Side-chain chemistry at a helical site on a MerR family regulator

A helical surface that mixes hydrocarbon with charge asks two things of a binder: it must cover the nonpolar side chains, and it must leave the charged ones either paired or in water. The site studied here, on a MerR family transcriptional regulator from a Bacteroidales bacterium, posed this problem with leucine, isoleucine and methionine set among arginine, lysine and glutamate. The starting minibinder met it with two helices joined by an acidic loop. All structures and binding effects described here were predicted by computation, and none was measured in a laboratory.

Target sequence: MGKRKRNLKLFYSIKEVSRLFDVKESTLRYWEEEFKELNPRKTKGGVRQYRQEDIQVVELIHFLLRKKKLTIAGARKQMENKKEPTMRRVETIERLTSVRDELKGILDAMSQAENELNQ

Starting binder sequence: SSIMKKIKIIKRIPIDILNNLEEILLNQEGEDDESEDSDDEVEAVEEIIDAIQDFISKAKEFIAYILS

Computed backbone of the complex, before any changes:
């Protein structure tokens, strides 16, 4: 979450996705096998090309398995039945994290201003 | 002074509320995970986030005023 960046790239390598979510490449390959919604395009040489929609699916899987700590079976069921509400919940948590970080910055700036006024 | 009073009010905003909201959104490992009530929780949290963003905008204006 804190390392996630909005990005304009058309395609991401599996290595780049691995770094974005702090998961092993082998984990991403396993998720491709277990979740039908994760189906990134491959070149003729078998090199994976993750698009933005693939990144969103990885984000949902990551949230369900690592944040909500569901089993693979539970996560698969939720992806099939509750994908849109899950996406909204993830997006709201991202907004909350961004607001929390910004608020911390404001409070730090106000503390510095208070200190300067008291000198 | 009025400026110092405003600084103290702003500094008392508890970041812990944001942690509690995150916990609410992460909660429910299958219990009471009904889709209808789930949308209400997210909507309520979004309204609180909107209010905090408005506060942040005003705090930024206040800080710029102090430093000008």
């Amino acid at each position: 979450m804190g390392k996630r960046k909005r990005n304009l790239k058309l395609f991401y390598s599996i290595k780049e996705v691995s770094r974005l979510f702090d998961v092993k490449e082998s984990t991403l390959r396993y998720w491709e096998e277990e979740f039908k919604e994760l189906n990134p395009r491959k070149t003729k040489g078998g090199v994976r090309q993750y698009r933005q929609e693939d990144i969103q699916v990885v984000e949902l899987i990551h949230f369900l398995l690592r944040k909500k700590k569901l089993t693979i079976a539970g996560a698969r069921k939720q992806m099939e039945n509750k994908k849109e509400p899950t996406m909204r919940r993830v997006e709201t948590i991202e907004r909350l994290t961004s607001v929390r970080d910004e608020l911390k910055g404001i409070l730090d700036a106000m503390s510095q201003a208070e200190n300067e006024l008291n000198q | 002074s009025s400026i110092m009073k405003k600084i103290k009010i702003i500094k008392r905003i508890p970041i812990d509320i944001l942690n509690n909201l995150e916990e609410i959104l992460l909660n429910q490992e299958g219990e009471d995970d009904e889709s209808e009530d789930s949308d209400d929780e997210v909507e309520a949290v979004e309204e609180i986030i909107d209010a905090i963003q408005d506060f942040i905008s005003k705090a930024k204006e206040f800080i710029a005023y102090i430093l000008s």

Each design was made from, and compared with, the best design so far, initially the starting binder. Swapped residues always belong to the binder.

The first design combined Ser35→Pro in the loop with Asp50→Pro in the second helix. Ser35 had grazed the target's Lys82, and Asp50 had formed a salt bridge with its Arg95. Computationally, this binder compared unfavorably with the start. Pro35 still grazed Lys82, but the bridge was gone, as were Gln53's hydrogen bond to Arg95 and the contacts of the binder's Leu18 and Leu21 with the target's Leu96. Proline lacks a backbone NH and may have distorted the helix at position 50.

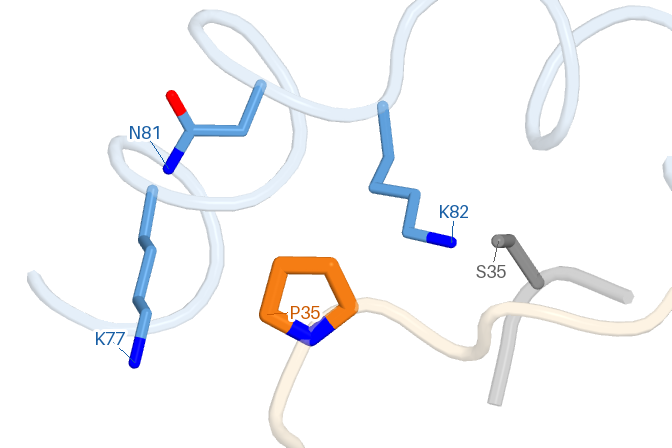
Ser35→Pro near the target's Lys77, Asn81 and Lys82, with the old binder laid onto the new pose, the old side chain gray, the new one orange and target residues blue. Only one of the repeated predictions is pictured each time, with dashes for its possible hydrogen bonds; the text counts only contacts that most of the models share.

Lys11→Arg and Leu26→Ala both lay in the first helix, where Lys11 had paired with the target's Glu114 and Leu26 had rested against its Phe63, Lys67 and Ile93. Our model estimated that the swaps diminished binding. Arg11 kept the salt bridge and added a hydrogen bond to the target's Ser111, but Ala26 made no lasting contact and the binder settled differently. Alanine was probably too short to cover the Phe63 patch.

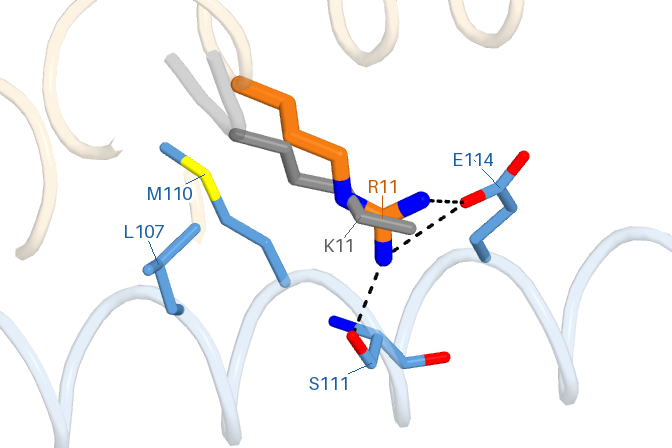
Lys11→Arg beside the target's Leu107, Met110, Ser111 and Glu114.

Ile49→Val and Gln53→Ser shortened neighboring side chains on the second helix. Ile49 had lain against the target's Arg95 and Leu96, while Gln53 had hydrogen-bonded to Arg95 and touched its Val99. In the calculation, the pair appeared to compromise binding. Val49 kept its predecessor's partners and added Val99, whereas Ser53 lost the hydrogen bond and only brushed Val99. The short reach of serine was the likelier cause.

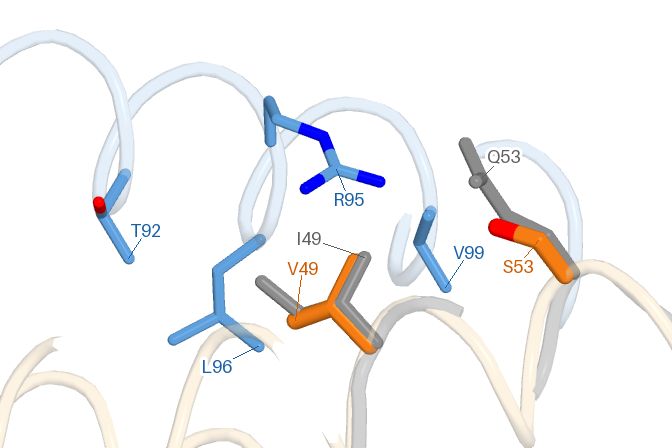
Ile49→Val and Gln53→Ser facing the target's Thr92, Arg95, Leu96 and Val99.

The next design carried Ile15→Trp and Val42→Tyr. Ile15 had nestled among the target's Arg100, Leu103, Lys104 and Leu107, and Val42 against its Arg88, Arg89 and Thr92. The prediction was a far worse binder. No reliable bound arrangement emerged, so new contacts could not be assigned. One or both aromatic side chains were presumably too large for spaces that had held compact, branched ones.

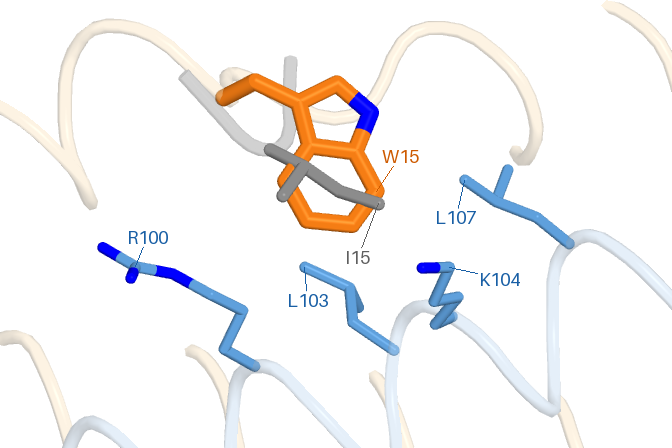
Ile15→Trp with the target's Arg100, Leu103, Lys104 and Leu107.

Glu22→Asp and Asp50→Leu altered acids that had formed salt bridges with the target's Arg100 and Arg95, respectively. Computationally, this binder performed comparably to the start, which was retained. Asp22 still reached Arg100, Leu50 found no stable partner, and the binder moved on the target. The Arg95 bridge therefore seemed dispensable, suggesting that the earlier proline design had suffered from more than lost charge.

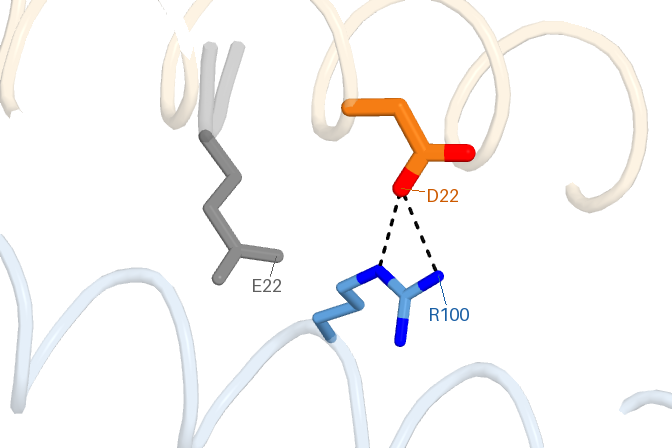
Glu22→Asp near the target's Arg100, with the old binder laid onto the new pose.

Leu26→Trp was paired with Glu43→Tyr. Leu26 had covered the target's Phe63, Lys67 and Ile93, while second-helix Glu43 had only skimmed its Arg88. Our model estimated that these swaps weakened binding. Both new residues kept the same partners, so the contacts did not explain the loss. Since the alanine design had also fared worse, position 26 may have suited a medium-sized side chain, although neither swap was tested alone.

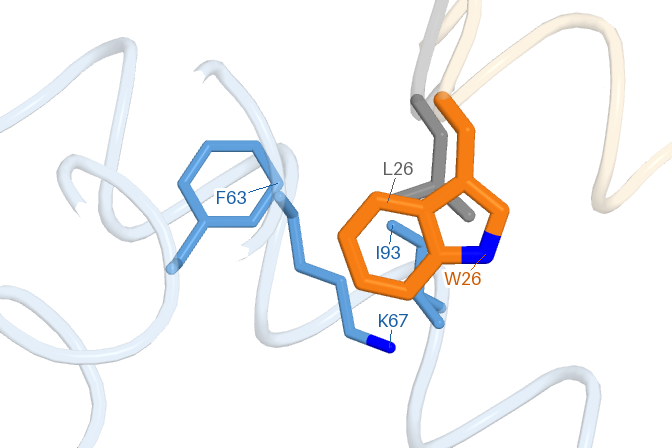
Leu26→Trp against the target's Phe63, Lys67 and Ile93.

Lys11→Met and Pro14→Ser replaced the lysine bridged to the target's Glu114 and a first-helix proline with no persistent target contact. In the calculation, the swaps appeared to boost binding, and this became the best design so far. Met11 lay against the target's Leu103, Ile106 and Leu107, and Ser14 grazed Leu103. The binder's Lys8 took over the Glu114 bridge and met Leu107 and Met110, while its Met4 and Ile7 lost contacts. Flexible, nonpolar methionine plausibly suited this hydrophobic stretch, and removing proline may have let the helix adjust.

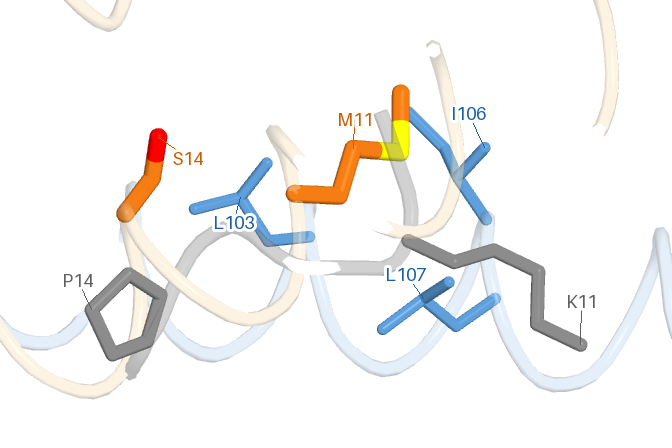
Lys11→Met and Pro14→Ser beside the target's Leu103, Ile106 and Leu107, with the old binder laid onto the new pose.

With Met11 and Ser14 carried forward, Asp50→Phe and Ile56→Phe were introduced into the second helix. Asp50 had paired with the target's Arg95, and Ile56 had touched its Glu102 and Leu103. The prediction was essentially no change in binding, and the swaps were not kept. Phe50 merely brushed Arg95, and Phe56 retained only Leu103. The rings apparently found little extra surface to cover.

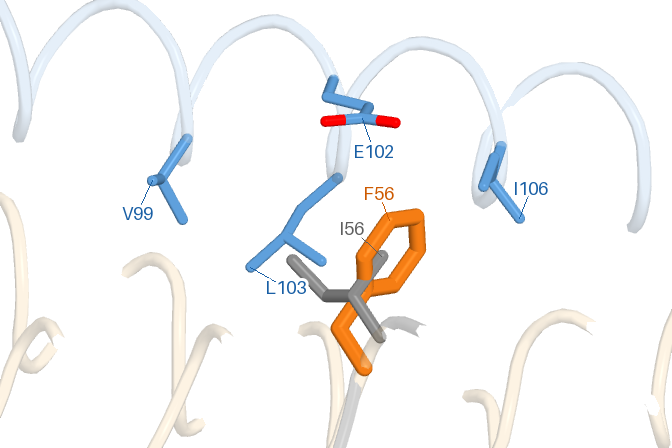
Ile56→Phe near the target's Val99, Glu102, Leu103 and Ile106.

Leu18→Ile and Glu29→Ile followed. First-helix Leu18 had rested on the target's Leu96, Val99 and Arg100, whereas Glu29, at the start of the loop, had lacked a regular partner. Computationally, this binder compared favorably with the best design so far and replaced it. Ile18 kept the same neighbors. Ile29 settled against the target's Phe63, Lys68 and Arg89 and made a backbone hydrogen bond to Lys68, although the binder's Glu41 lost its bridge to Arg89. Covering the aromatic ring and the hydrocarbon stems of the basic residues was the likeliest benefit, but the swaps were not separated.

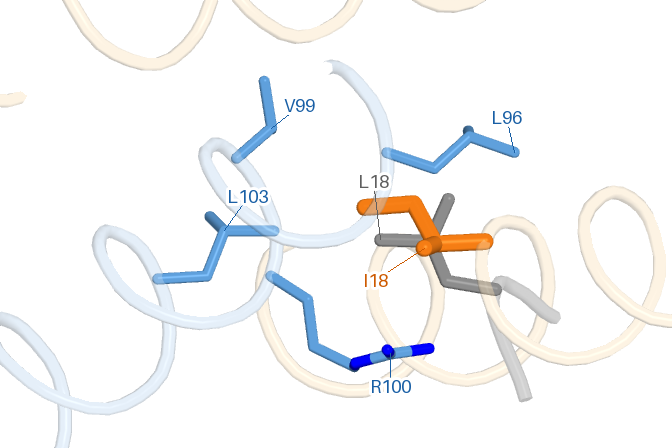
Leu18→Ile among the target's Leu96, Val99, Arg100 and Leu103.

On this background, now including Ile18 and Ile29, came Ile7→Leu and Lys8→Arg. Both original residues had touched the target's Met110, and Lys8 had also contacted its Leu107 and paired with Glu114. Our model estimated that the swaps left binding about the same, and they were set aside. Arg8 reproduced the lysine's interactions, while Leu7 only skimmed Met110. Preserving charge and hydrophobic character was apparently sufficient here.

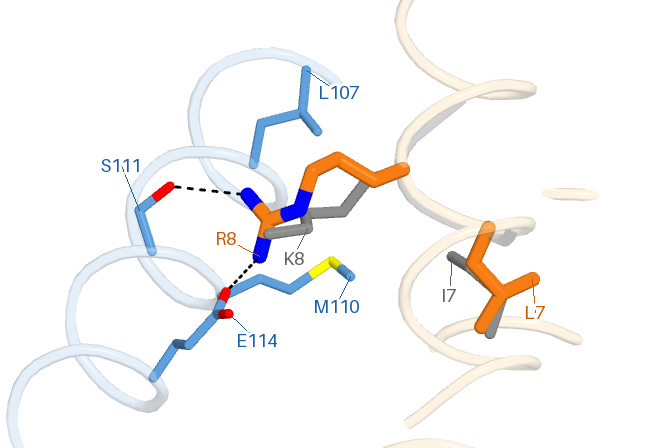
Lys8→Arg and Ile7→Leu beside the target's Leu107, Met110, Ser111 and Glu114.

Glu31→Arg and Ile48→Phe changed a loop residue that had grazed the target's Lys82 and a second-helix residue that had made no sustained contact. In the calculation, the pair appeared neutral and was not adopted. Arg31 formed a backbone hydrogen bond with Lys82, and Phe48 remained unengaged. Tolerance of the reversed charge suggested that side chain 31 contributed little.

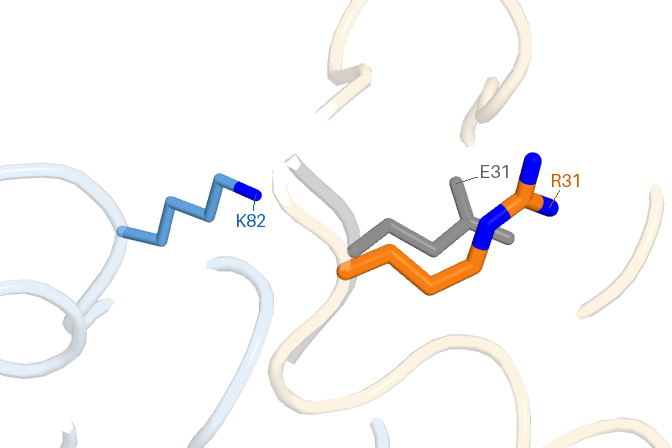
Glu31→Arg near the target's Lys82.

Ala59→Val and Ile63→Leu lay late in the second helix, where Ala59 had no consistent partner and Ile63 touched the target's Met110. The prediction was no appreciable change in binding, so the best design so far stood. Val59 just reached the target's Ile106, and Leu63 maintained the Met110 contact. These modest swaps probably buried much the same surface.

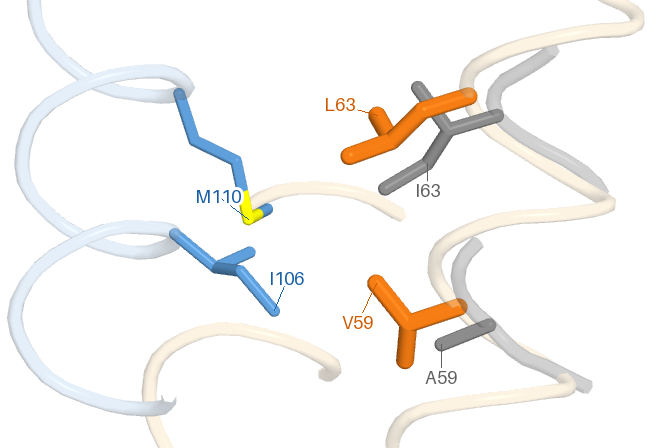
Ile63→Leu and Ala59→Val facing the target's Ile106 and Met110.

Lys8→Asn was combined with Leu21→Val. Lys8 had spanned the target's Leu107, Met110 and Glu114, and first-helix Leu21 had touched its Leu96. Computationally, this binder was comparable to the best design so far and did not displace it. Asn8 kept only Leu107, while Val21 still met Leu96. The Glu114 bridge thus seemed to add little, as is common for ion pairs exposed to water.

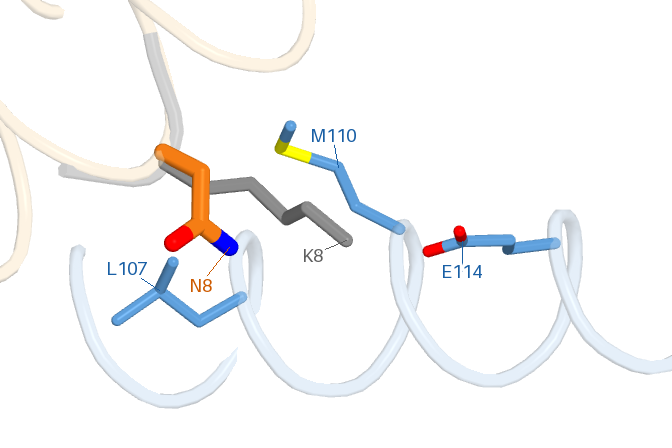
Lys8→Asn beside the target's Leu107, Met110 and Glu114.

Lys8→Met and Arg12→Met removed positive charges from the first helix. Both old residues had lain against the target's Leu107, with Lys8 also engaging Met110 and Glu114. Our model estimated that the swaps did not materially change binding, and neither was retained. The methionines preserved the nonpolar contacts without the salt bridge, suggesting that the original residues had served mainly through their hydrocarbon stems.

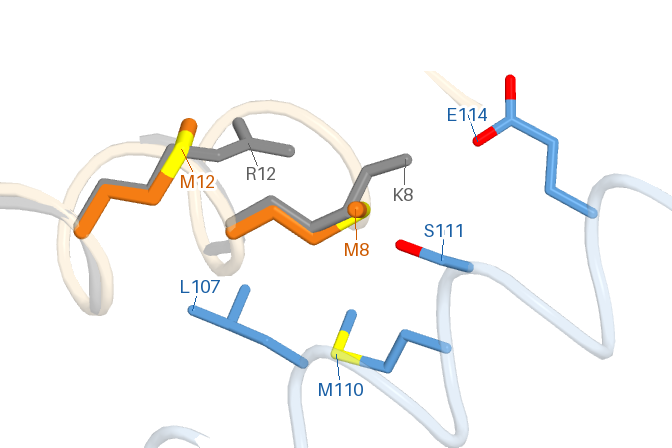
Lys8→Met and Arg12→Met with the target's Leu107, Met110, Ser111 and Glu114.

Glu36→Ala and Ile56→Pro replaced a loop residue that had brushed the target's Pro85 and the isoleucine touching its Glu102 and Leu103. In the calculation, the swaps appeared neutral and were not carried forward. Ala36 lost contact, Pro56 met the target's Val99, Glu102 and Leu103, and the binder's Lys60 lost its bridge to Glu102. The contacts did not explain why a helical proline was tolerated here.

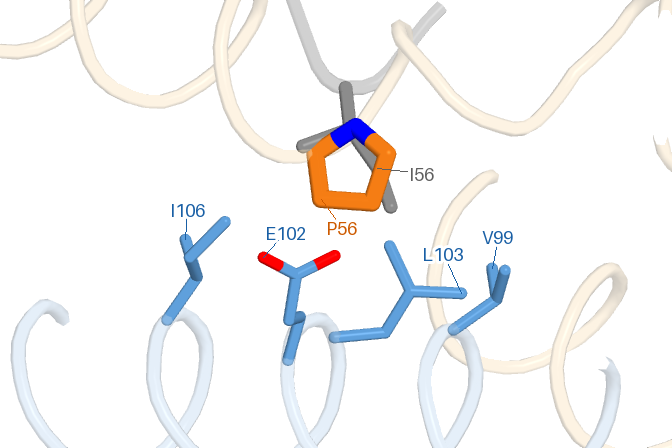
Ile56→Pro against the target's Val99, Glu102, Leu103 and Ile106.

Glu31→Trp and Val45→Trp came next. Glu31 had grazed the target's Lys82, and second-helix Val45 had sat against its Thr92 and Leu96. The prediction was a worse binder. Trp31 reached the target's Lys77, but Trp45 made no lasting contact, and the binder's Ser38 and Val42 lost their interactions with Arg89. Since position 31 had accepted arginine, the likelier difficulty was that tryptophan could not fit the valine's space.

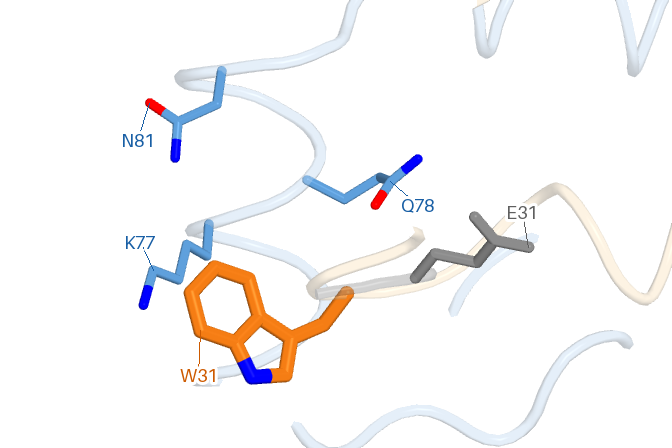
Glu31→Trp near the target's Lys77, Gln78 and Asn81, with the old binder laid onto the new pose.

Glu31→Asp and Ile56→Thr revisited the loop residue near the target's Lys82 and the helical residue against its Glu102 and Leu103. Computationally, this binder was on a par with the best design so far, which was retained. Asp31 made a backbone hydrogen bond with Lys82, and Thr56 kept the isoleucine's partners. Having accepted phenylalanine, proline and threonine, position 56 seemed to demand no particular side chain.

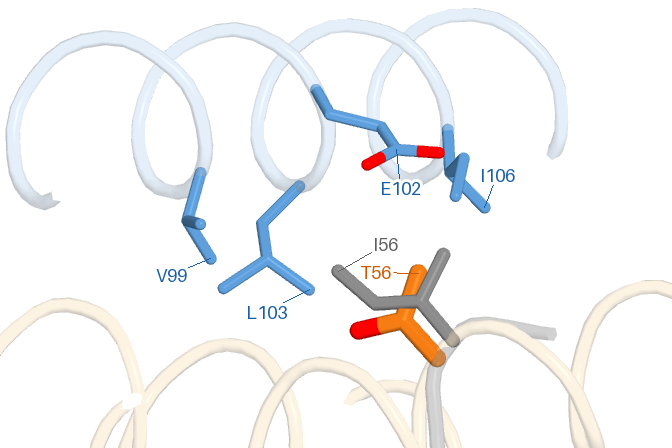
Ile56→Thr beside the target's Val99, Glu102, Leu103 and Ile106.

Ser14→Asn was paired with Ile29→Leu. Ser14 had skimmed the target's Leu103, while Ile29 had lain against its Phe63, Lys68 and Arg89, with a backbone hydrogen bond to Lys68. Our model estimated that the swaps diminished binding. Asn14 still skimmed Leu103, and Leu29 kept the same neighbors but lost the hydrogen bond. The binder's Gln28 and Ser38 also lost contacts with Arg89. Isoleucine's branching near the backbone may have positioned the loop better, though a cost from asparagine could not be excluded.

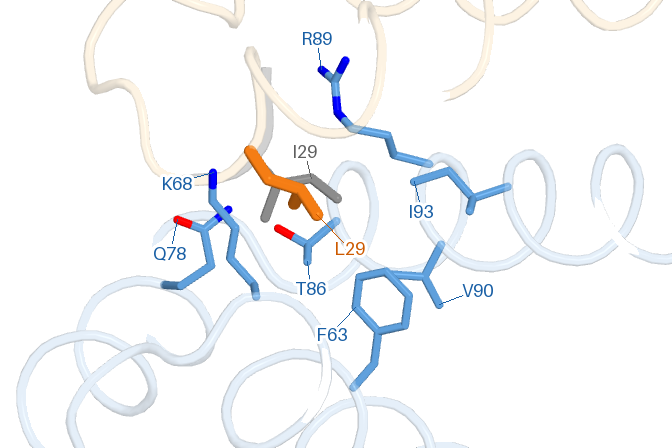
Ile29→Leu among the target's Phe63, Lys68, Arg89 and Ile93.

The best design overall carried Lys11→Met, Pro14→Ser, Leu18→Ile and Glu29→Ile. It was predicted to bind far better than the start, with a confidently modelled interface.

Final binder sequence: SSIMKKIKIIMRISIDIINNLEEILLNQIGEDDESEDSDDEVEAVEEIIDAIQDFISKAKEFIAYILS

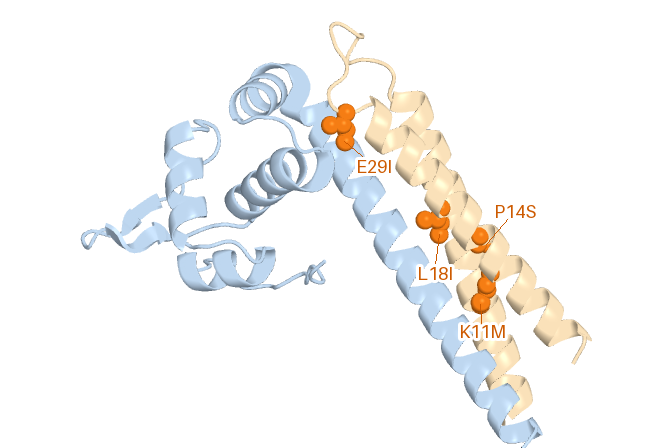
The final complex, with the target pale blue, the binder pale orange and the side chains that differ from the start as orange spheres.

Taken together, the predictions favored continuous nonpolar coverage with side chains of moderate size, although every inference rested on paired swaps. On the binder, this meant methionine at 11 against the target's Leu103, Ile106 and Leu107, with serine at 14; isoleucine at 15 and 18 along the target's Leu96 to Leu103 stretch; and leucine at 26 with isoleucine at 29 over its Phe63. The second helix was best served by compact residues at 42 and 45, an aliphatic one at 49, and a glutamine at 53 long enough to reach the target's Arg95. An acid at 22 remained paired with the target's Arg100, whereas the salt bridges from binder positions 8 and 50 appeared optional, and position 56 was permissive. The predictions argued against large aromatics at 15, 26, 42 and 45, truncation at 26 or 53, proline at 50, and combining asparagine at 14 with leucine at 29.